Q: What are the two sequences?

A: The target is the UPF0201 protein Saci_1285 from Sulfolobus acidocaldarius: MTRVIVEAVVKPSEDKDKVINAIRNFFDFDKIREEEHGMEKLLIAESNSLTSLLKLHRLLREQRILDAARKYLMKSIVGSRITFMLNKQVAAIGKLSFIDKEHESPLGPIKVTIDYKDPVIVVDWLTPKTAKGVPLWENAIPPEE

Q: And the starting binder is this 119-residue nanobody: QLQLVETGGGLVKPGGSLRLSCVVSGFTFSDAIMAWVRQAPGKELEWVSSIILSSGKTYYEDSVKGRFTISTDNAKNTLYLQMSSLKPEDTAVYYCARAEEDYGDNDYWGQGTQVTVSS

This is the structural model for those sequences.
């Protein structure tokens, strides 16, 4: 079953609405909820459709980071799940920066989880192979499950 | 020495057909992604079509689907692009490109061949 979950911590010093906007810059969620974690809040945004990732798909091409992103996405596949992290402050300005470790995003990362029966199809849709930055295919959005 | 050489370009009227060829020399025609990429005057490079040599799977950009066909002749180390129902919008320099199927960063390009679709 197709599911996309995006999580981000809201530090006490941060404006919650600005963190929500950082998520919305690349992810069109249907639902968002929050959990209290001490002095922090955890935002959990969800969608059951890959159409929620159309902004991400566009930004990957505009920034010409398909090759780097593909490496992150491919290495993250476990079973039917893709996971990756983005720099939260970079996302707030409408840009993408993939990170390996949480502390690379000083106020905490944005964590993305994508569940899809065959996750390679999603990776090939988001991040095709390139030559001199030119994608060597452009697949249609994967079918809904 | 590794080379990609495109031929078959020319001037054709709208609705016409052309077949582009790309002869590859200097390595075996296997375990690669072969592609056609075009550049119209003043425009960025635009991907047209690809074939994964290991599987034979083909891909096409939306605007050329049903009009263009990518194929190979492995015995001749040659990649083809059969173009039909050509439109003025197809006017461009067409490049043949080779990329590795795996994570390699090496890609190879030909010199390009001009296709002009005009009345």
């Amino acid at each position: 079953m197709t599911r996309v979950i995006v999580e981000a911590v809201v530090k006490p010093s941060e404006d919650k609405d600005k963190v929500i906007n950082a998520i919305r810059n690349f992810f069109d969620f249907d639902k968002i909820r929050e959990e209290e974690h001490g002095m922090e809040k955890l935002l959990i945004a969800e969608s059951n459709s890959l159409t929620s990732l159309l902004k991400l798909h566009r930004l990957l091409r505009e920034q010409r980071i398909l090759d780097a992103a593909r490496k992150y996405l491919m290495k993250s596949i476990v079973g039917s799940r893709i996971t990756f992290m983005l720099n939260k402050q970079v996302a707030a300005i409408g840009k993408l920066s993939f990170i390996d470790k949480e502390h690379e995003s000083p106020l905490g990362p944005i964590k993305v989880t994508i569940d899809y029966k065959d996750p390679v199809i999603v990776v090939d849709w988001l991040t095709p192979k390139t030559a001199k930055g030119v994608p060597l295919w452009e697949n249609a959005i994967p079918p809904e499950e | 020495q590794l080379q990609l050489v495109e031929t078959g370009g020319g001037l054709v009227k709208p609705g016409g057909s052309l077949r582009l060829s790309c002869v590859v020399s200097g390595f075996t025609f296997s375990d690669a992604i072969m592609a056609w990429v075009r550049q119209a005057p003043g425009k960025e490079l635009e991907w047209v079509s690809s074939i994964i040599l290991s599987s034979g799977k083909t891909y096409y950009e939306d605007s050329v689907k049903g009009r263009f066909t990518i194929s190979t002749d492995n015995a001749k180390n040659t990649l083809y692009l059969q173009m039909s129902s050509l439109k003025p919008e197809d006017t461009a320099v067409y490049y043949c490109a080779r990329a590795e199927e795996d994570y390699g960063d090496n890609d190879y390009w030909g010199q390009g061949t001009q296709v002009t679709v005009s009345s």

Where does it sit?

A: Mainly on a target loop running from K129 to W137, with both chains numbered sequentially rather than by an antibody scheme. The binder's framework does much of the work: V37 and L45 meet target V134, W47 and Y59 meet target W137, and W109 lies against target A131 and K132. The binder's CDR loops add packing and hydrogen bonds. All structures and binding outcomes here are computed, not measured.

Q: Binder D105, in CDR3, only grazes target K71. Is binding preserved in the D105Y mutant?

A: Yes, predicted binding is essentially preserved. The tyrosine packs against target K71 and hydrogen-bonds to it, and binder Y103 gains contacts nearby, but binder W47 loses its hydrogen bond to target L136. The changes may cancel out. The starting design stays.

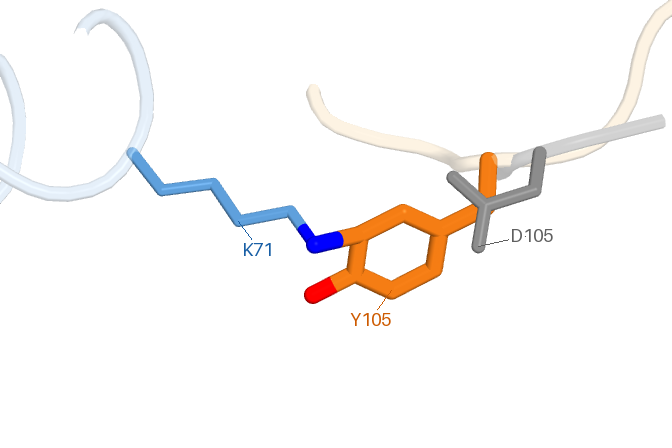
D105Y beside target K71, with the old side chain gray, the new one orange and the target blue. These views use one predicted model apiece and draw its polar contacts as dashes; the discussion ignores those that don't recur across predictions.

Q: Binder E100, in CDR3, hydrogen-bonds through its backbone to target K129. Does E100W strengthen binding?

A: No, predicted binding gets much weaker, and the edit is dropped. No reliable bound arrangement emerges. Possibly the bulky indole disturbs the CDR3 shape that presents this backbone to the target.

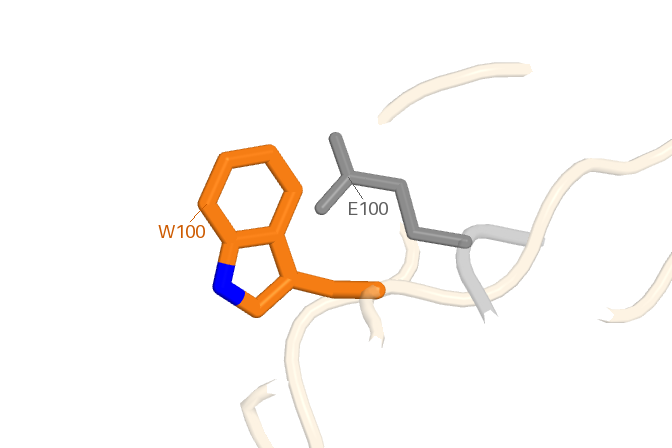
Close-up of E100W in the binder.

Q: Binder D107, also in CDR3, rests on target A131 and hydrogen-bonds to the backbone of K132. Is binding gained or reduced with D107E?

A: Gained, in the prediction, making this the best design so far. Glutamate keeps both contacts and adds packing against target K132, perhaps because its extra methylene gives the same charge more reach. Elsewhere, binder I33 and I52 pick up target W137 and binder L45 picks up K132, while binder V37 and W47 lose some packing.

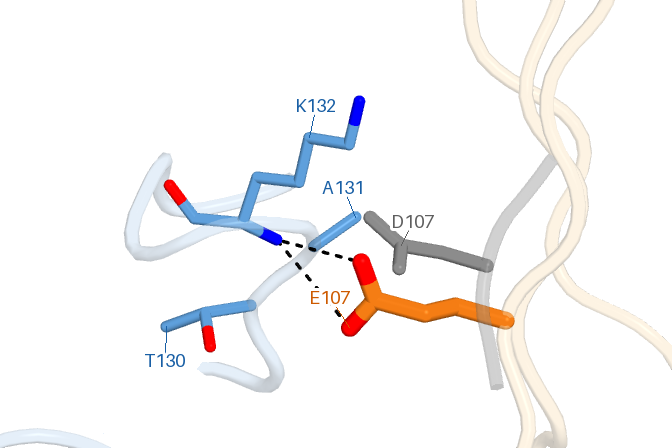
D107E with target T130, A131 and K132.

Q: With D107E carried forward, how does predicted affinity change with F29L? Binder F29, in CDR1, has no lasting contact with the target.

A: Predicted affinity holds steady. Leucine makes no lasting contact either, which probably explains the indifference, despite some added packing elsewhere. The edit is not kept.

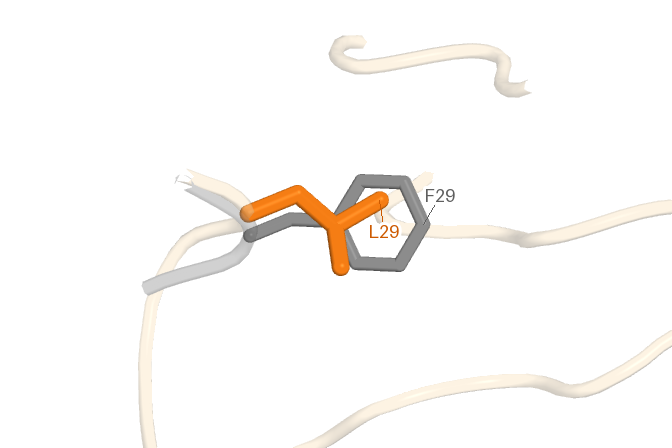
Close-up of F29L in the binder.

Q: Binder Y103, in CDR3, also lacks a stable contact. Does binding survive Y103F?

A: Yes, it is predicted to be about the same, so tyrosine stays. Phenylalanine merely brushes K71 and M74 in a target helix. Removing the hydroxyl seems insufficient to seat the ring there.

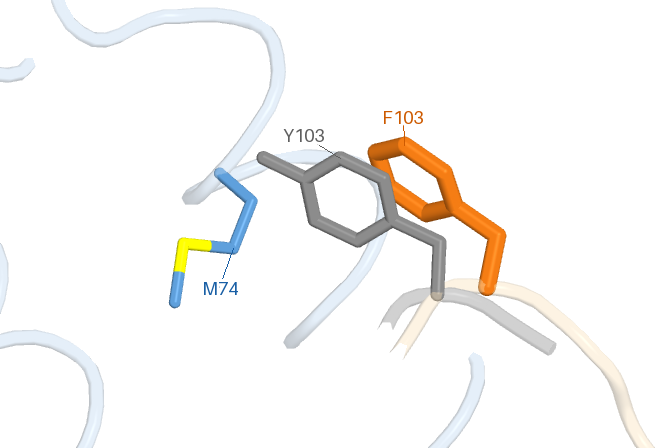
Y103F with target M74.

Q: Binder E101, in CDR3, lightly touches target K129. Does E101T strengthen binding?

A: No, modelled binding gets weaker, and glutamate stays. Threonine skims target R70 instead, binder E100 loses its hydrogen bond to target K129, and binder I52 leaves target W137. Removing a negative charge near lysine and arginine may be the cost, or the branched threonine may bend the loop.

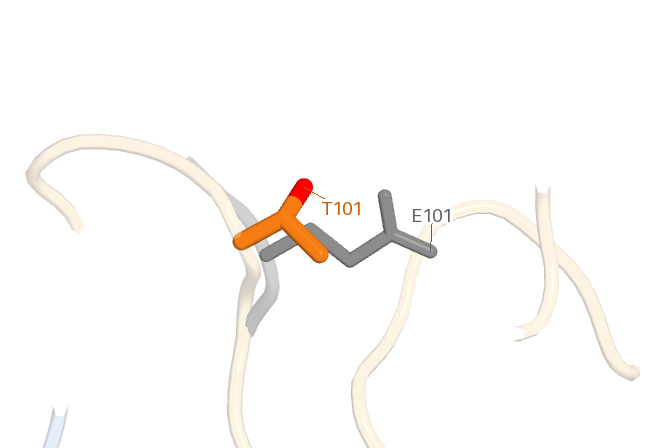
Close-up of E101T in the binder.

Q: Binder S50, in CDR2, hydrogen-bonds to the backbone of target L136. Is binding gained or reduced with S50L?

A: Sharply reduced, by prediction, so the edit is discarded. The mutant has no trustworthy placement on the target. Leucine cannot make a side-chain hydrogen bond, and it is probably too large for the space.

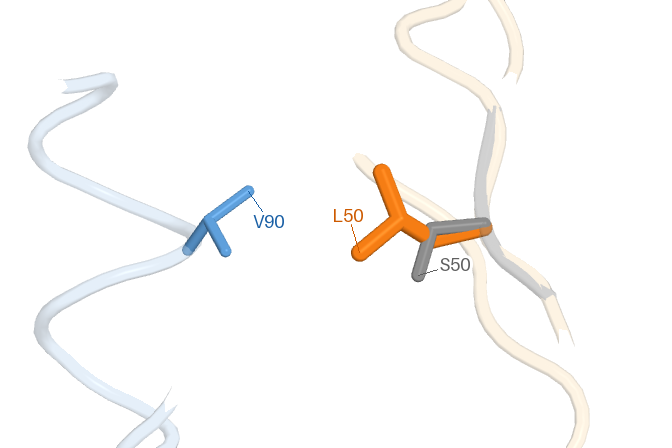
S50L with target V90, the old binder laid onto the new pose.

Q: Binder E107 packs against target A131 and K132 and bonds to the latter's backbone. What does E107Y do to predicted affinity?

A: It falls steeply, with no dependable complex to inspect, and E107 stays. Since aspartate and glutamate both fit here, the position seems to suit an acidic hydrogen-bond acceptor better than a large ring.

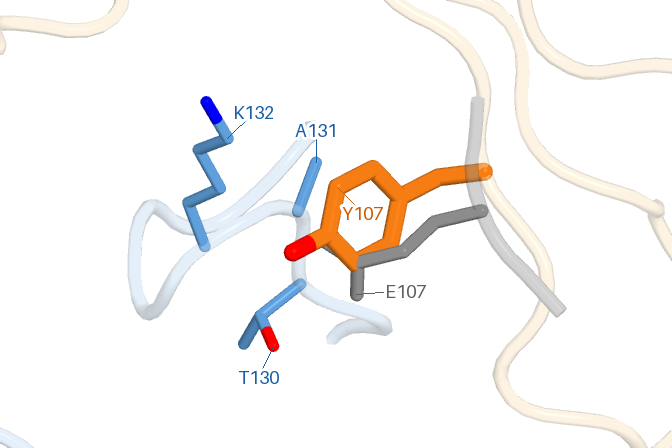
E107Y with target T130, A131 and K132.

Q: In the best design so far, binder D105 forms a salt bridge with target K71. Is binding preserved with D105E?

A: Yes, essentially preserved in the prediction. Glutamate keeps the bridge and adds packing on that lysine, while binder E44 loses its salt bridge to target R64. The edit is not adopted. Tyrosine is also neutral here, suggesting a tolerant position.

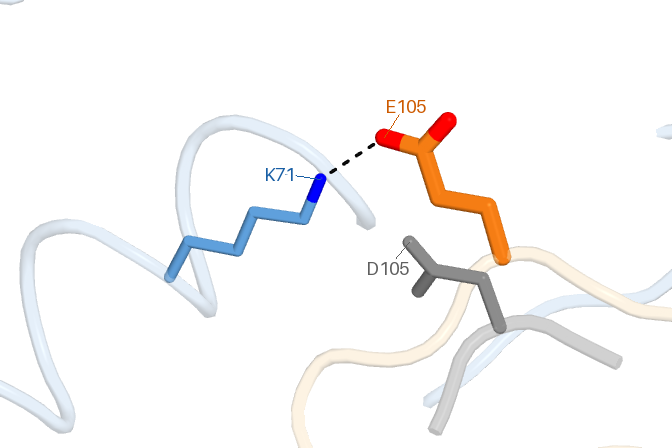
D105E with target K71.

Q: Binder D102, in CDR3, makes only glancing contact with target K129 at this stage. Does D102E strengthen binding?

A: No, computed binding stays about the same, and aspartate remains. Glutamate likewise just grazes the lysine, so the extra length apparently offers little. Some contacts elsewhere lapse, including binder E100's hydrogen bond, without evident cost.

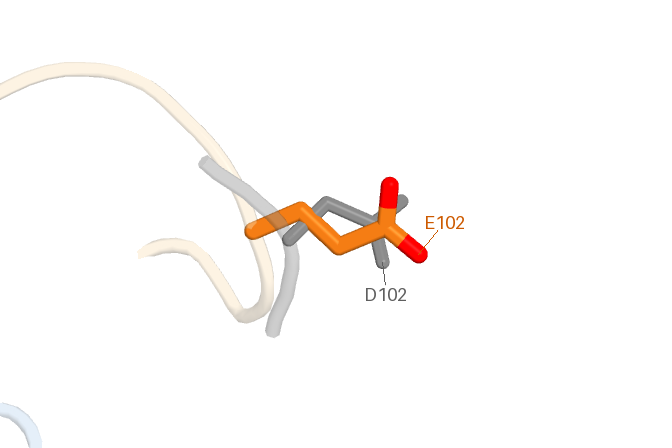
Close-up of D102E in the binder.

Q: Binder Y103 still has no steady partner. Is binding gained or reduced with Y103M?

A: Predicted binding is gained, and Y103M joins D107E in the best design so far. Methionine packs against target R70, K71 and M74, although the bridge from binder E44 to target R64 goes. Its flexible, nonpolar chain probably settles against the helix in a way that the rigid rings of tyrosine and phenylalanine do not.

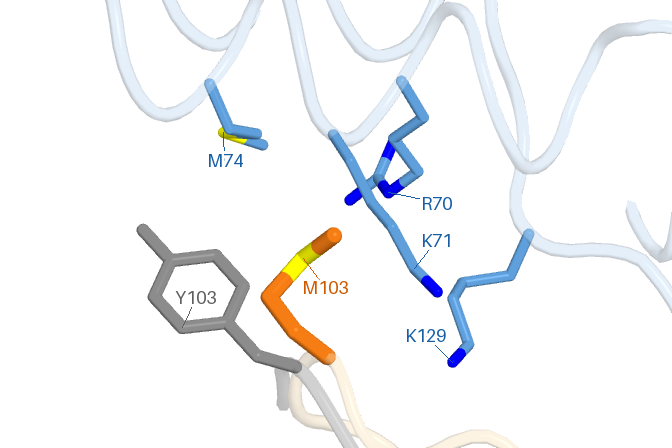
Y103M with target R70, K71, M74 and K129.

Q: On that background, binder E100 has its backbone hydrogen bond to target K129. How does predicted affinity respond to E100D?

A: It holds steady, and the edit is left out. The bond persists, though binder M103 slips off target R70. A backbone contact plausibly tolerates a similar acidic side chain, even if it cannot accommodate tryptophan.

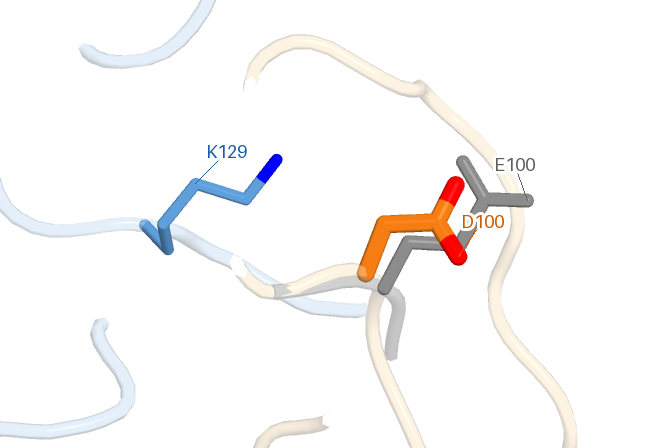
E100D with target K129.

Q: Binder D102 now also bonds to target K129 through its backbone. Is binding preserved in the D102Y mutant?

A: No, it is predicted to be reduced, so D102 stays. The hydrogen bond remains. Binder M103 loses target R70, but that also happens harmlessly with E100D. Because glutamate is tolerated at 102, lost negative charge near a basic surface is a plausible cause, as is the ring's bulk.

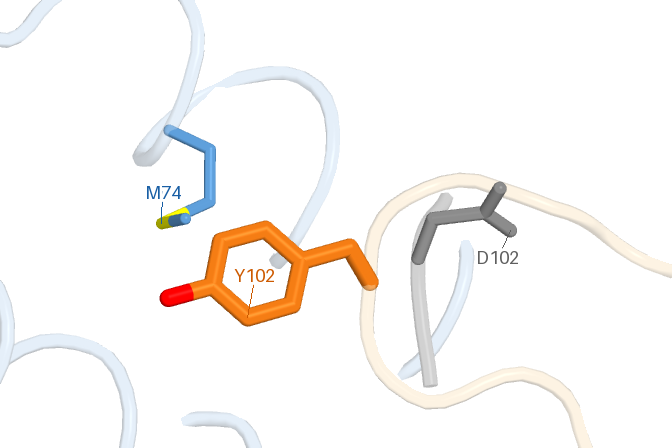
D102Y with target M74.

Q: Binder I33, in CDR1, lies against target K129, L136 and W137. Does I33L strengthen binding?

A: No, predicted binding gets far weaker, and isoleucine is retained. Leucine touches the same residues, so its own contacts don't explain the drop. Elsewhere, binder L45 and E107 lose packing on target K132 and binder M103 loses R70, while binder W47 and Y59 reach target E138 and N139. The different branching may shift how the whole nanobody sits.

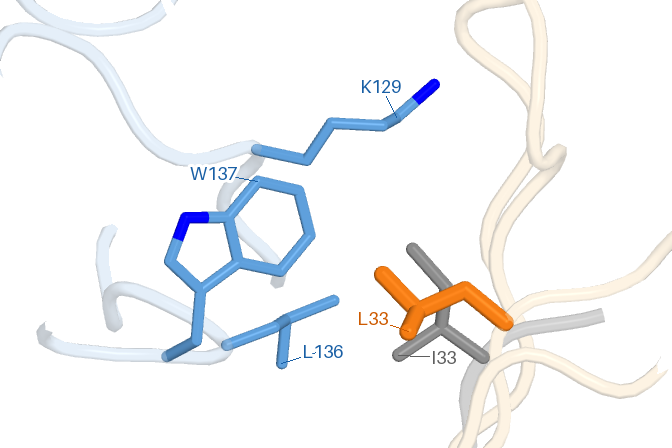
I33L with target K129, L136 and W137.

Q: Binder A35, in CDR1, just reaches target L136. Is binding gained or reduced with A35V?

A: Greatly reduced, according to the prediction, and alanine stays. No convincing binding mode appears. There may be no room for two more methyl groups this close to the nanobody's core.

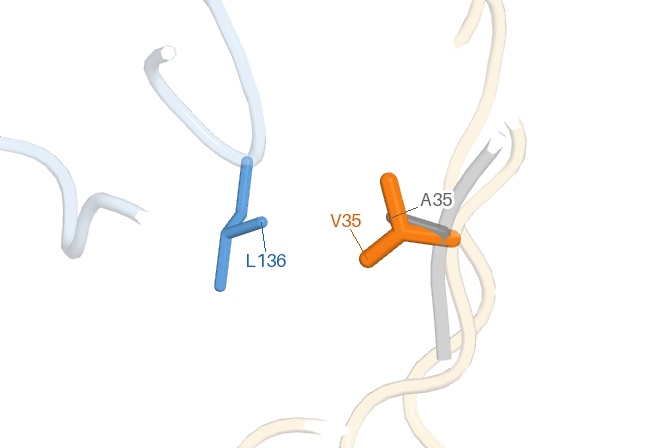
A35V with target L136.

Q: Binder A99, in CDR3, has faint contact with target T130 and L136. Describe the change in predicted affinity with A99V.

A: Predicted affinity rises, and the edit is kept. Valine packs against target A131 and L136, while binder I33 gives up its contact with L136. The added methyl groups probably fill space that alanine leaves open.

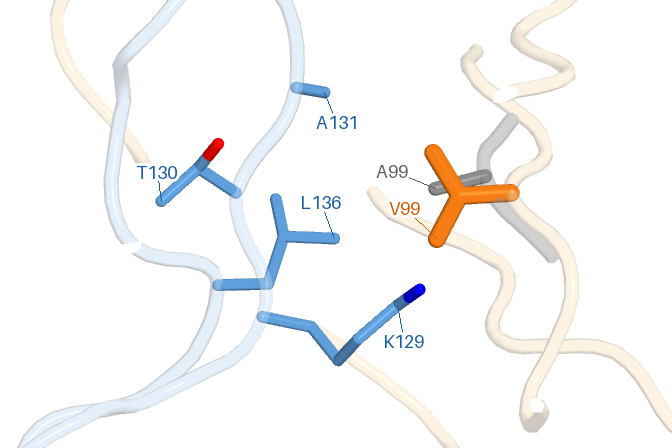
A99V with target K129, T130, A131 and L136.

Q: Which design is best overall?

A: The A99V/Y103M/D107E mutant, which is predicted to bind far better than the start and has a confidently modelled interface. Its sequence is: QLQLVETGGGLVKPGGSLRLSCVVSGFTFSDAIMAWVRQAPGKELEWVSSIILSSGKTYYEDSVKGRFTISTDNAKNTLYLQMSSLKPEDTAVYYCARVEEDMGDNEYWGQGTQVTVSS

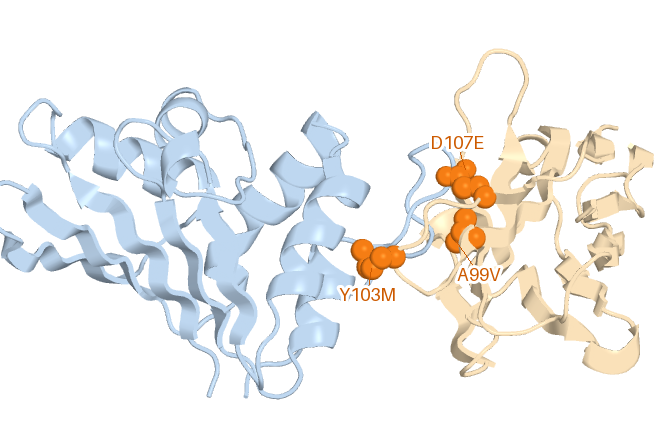
The whole final complex, with the target pale blue, the binder pale orange and the side chains of A99V/Y103M/D107E as orange spheres.

Q: What does this target want from a binder?

A: The predictions favor close nonpolar packing along the target loop, carried by binder I33, L45, W47, Y59 and W109, with valine at 99. Hydrogen bonds to the target backbone come from binder W47, the small polar S50 and an acid at 107, preferably glutamate. The binder's backbone at 100, 102 and 104 holds target K129.

Against the target helix, they favor flexible methionine at binder 103. Binder D105 pairs with target K71 but tolerates substitution, and acidic residues are best kept at binder 100 to 102. The predictions disfavor large aromatics at binder 100, 102 and 107, threonine at 101, extra bulk at 35 and 50, and even the modest change from isoleucine to leucine at 33.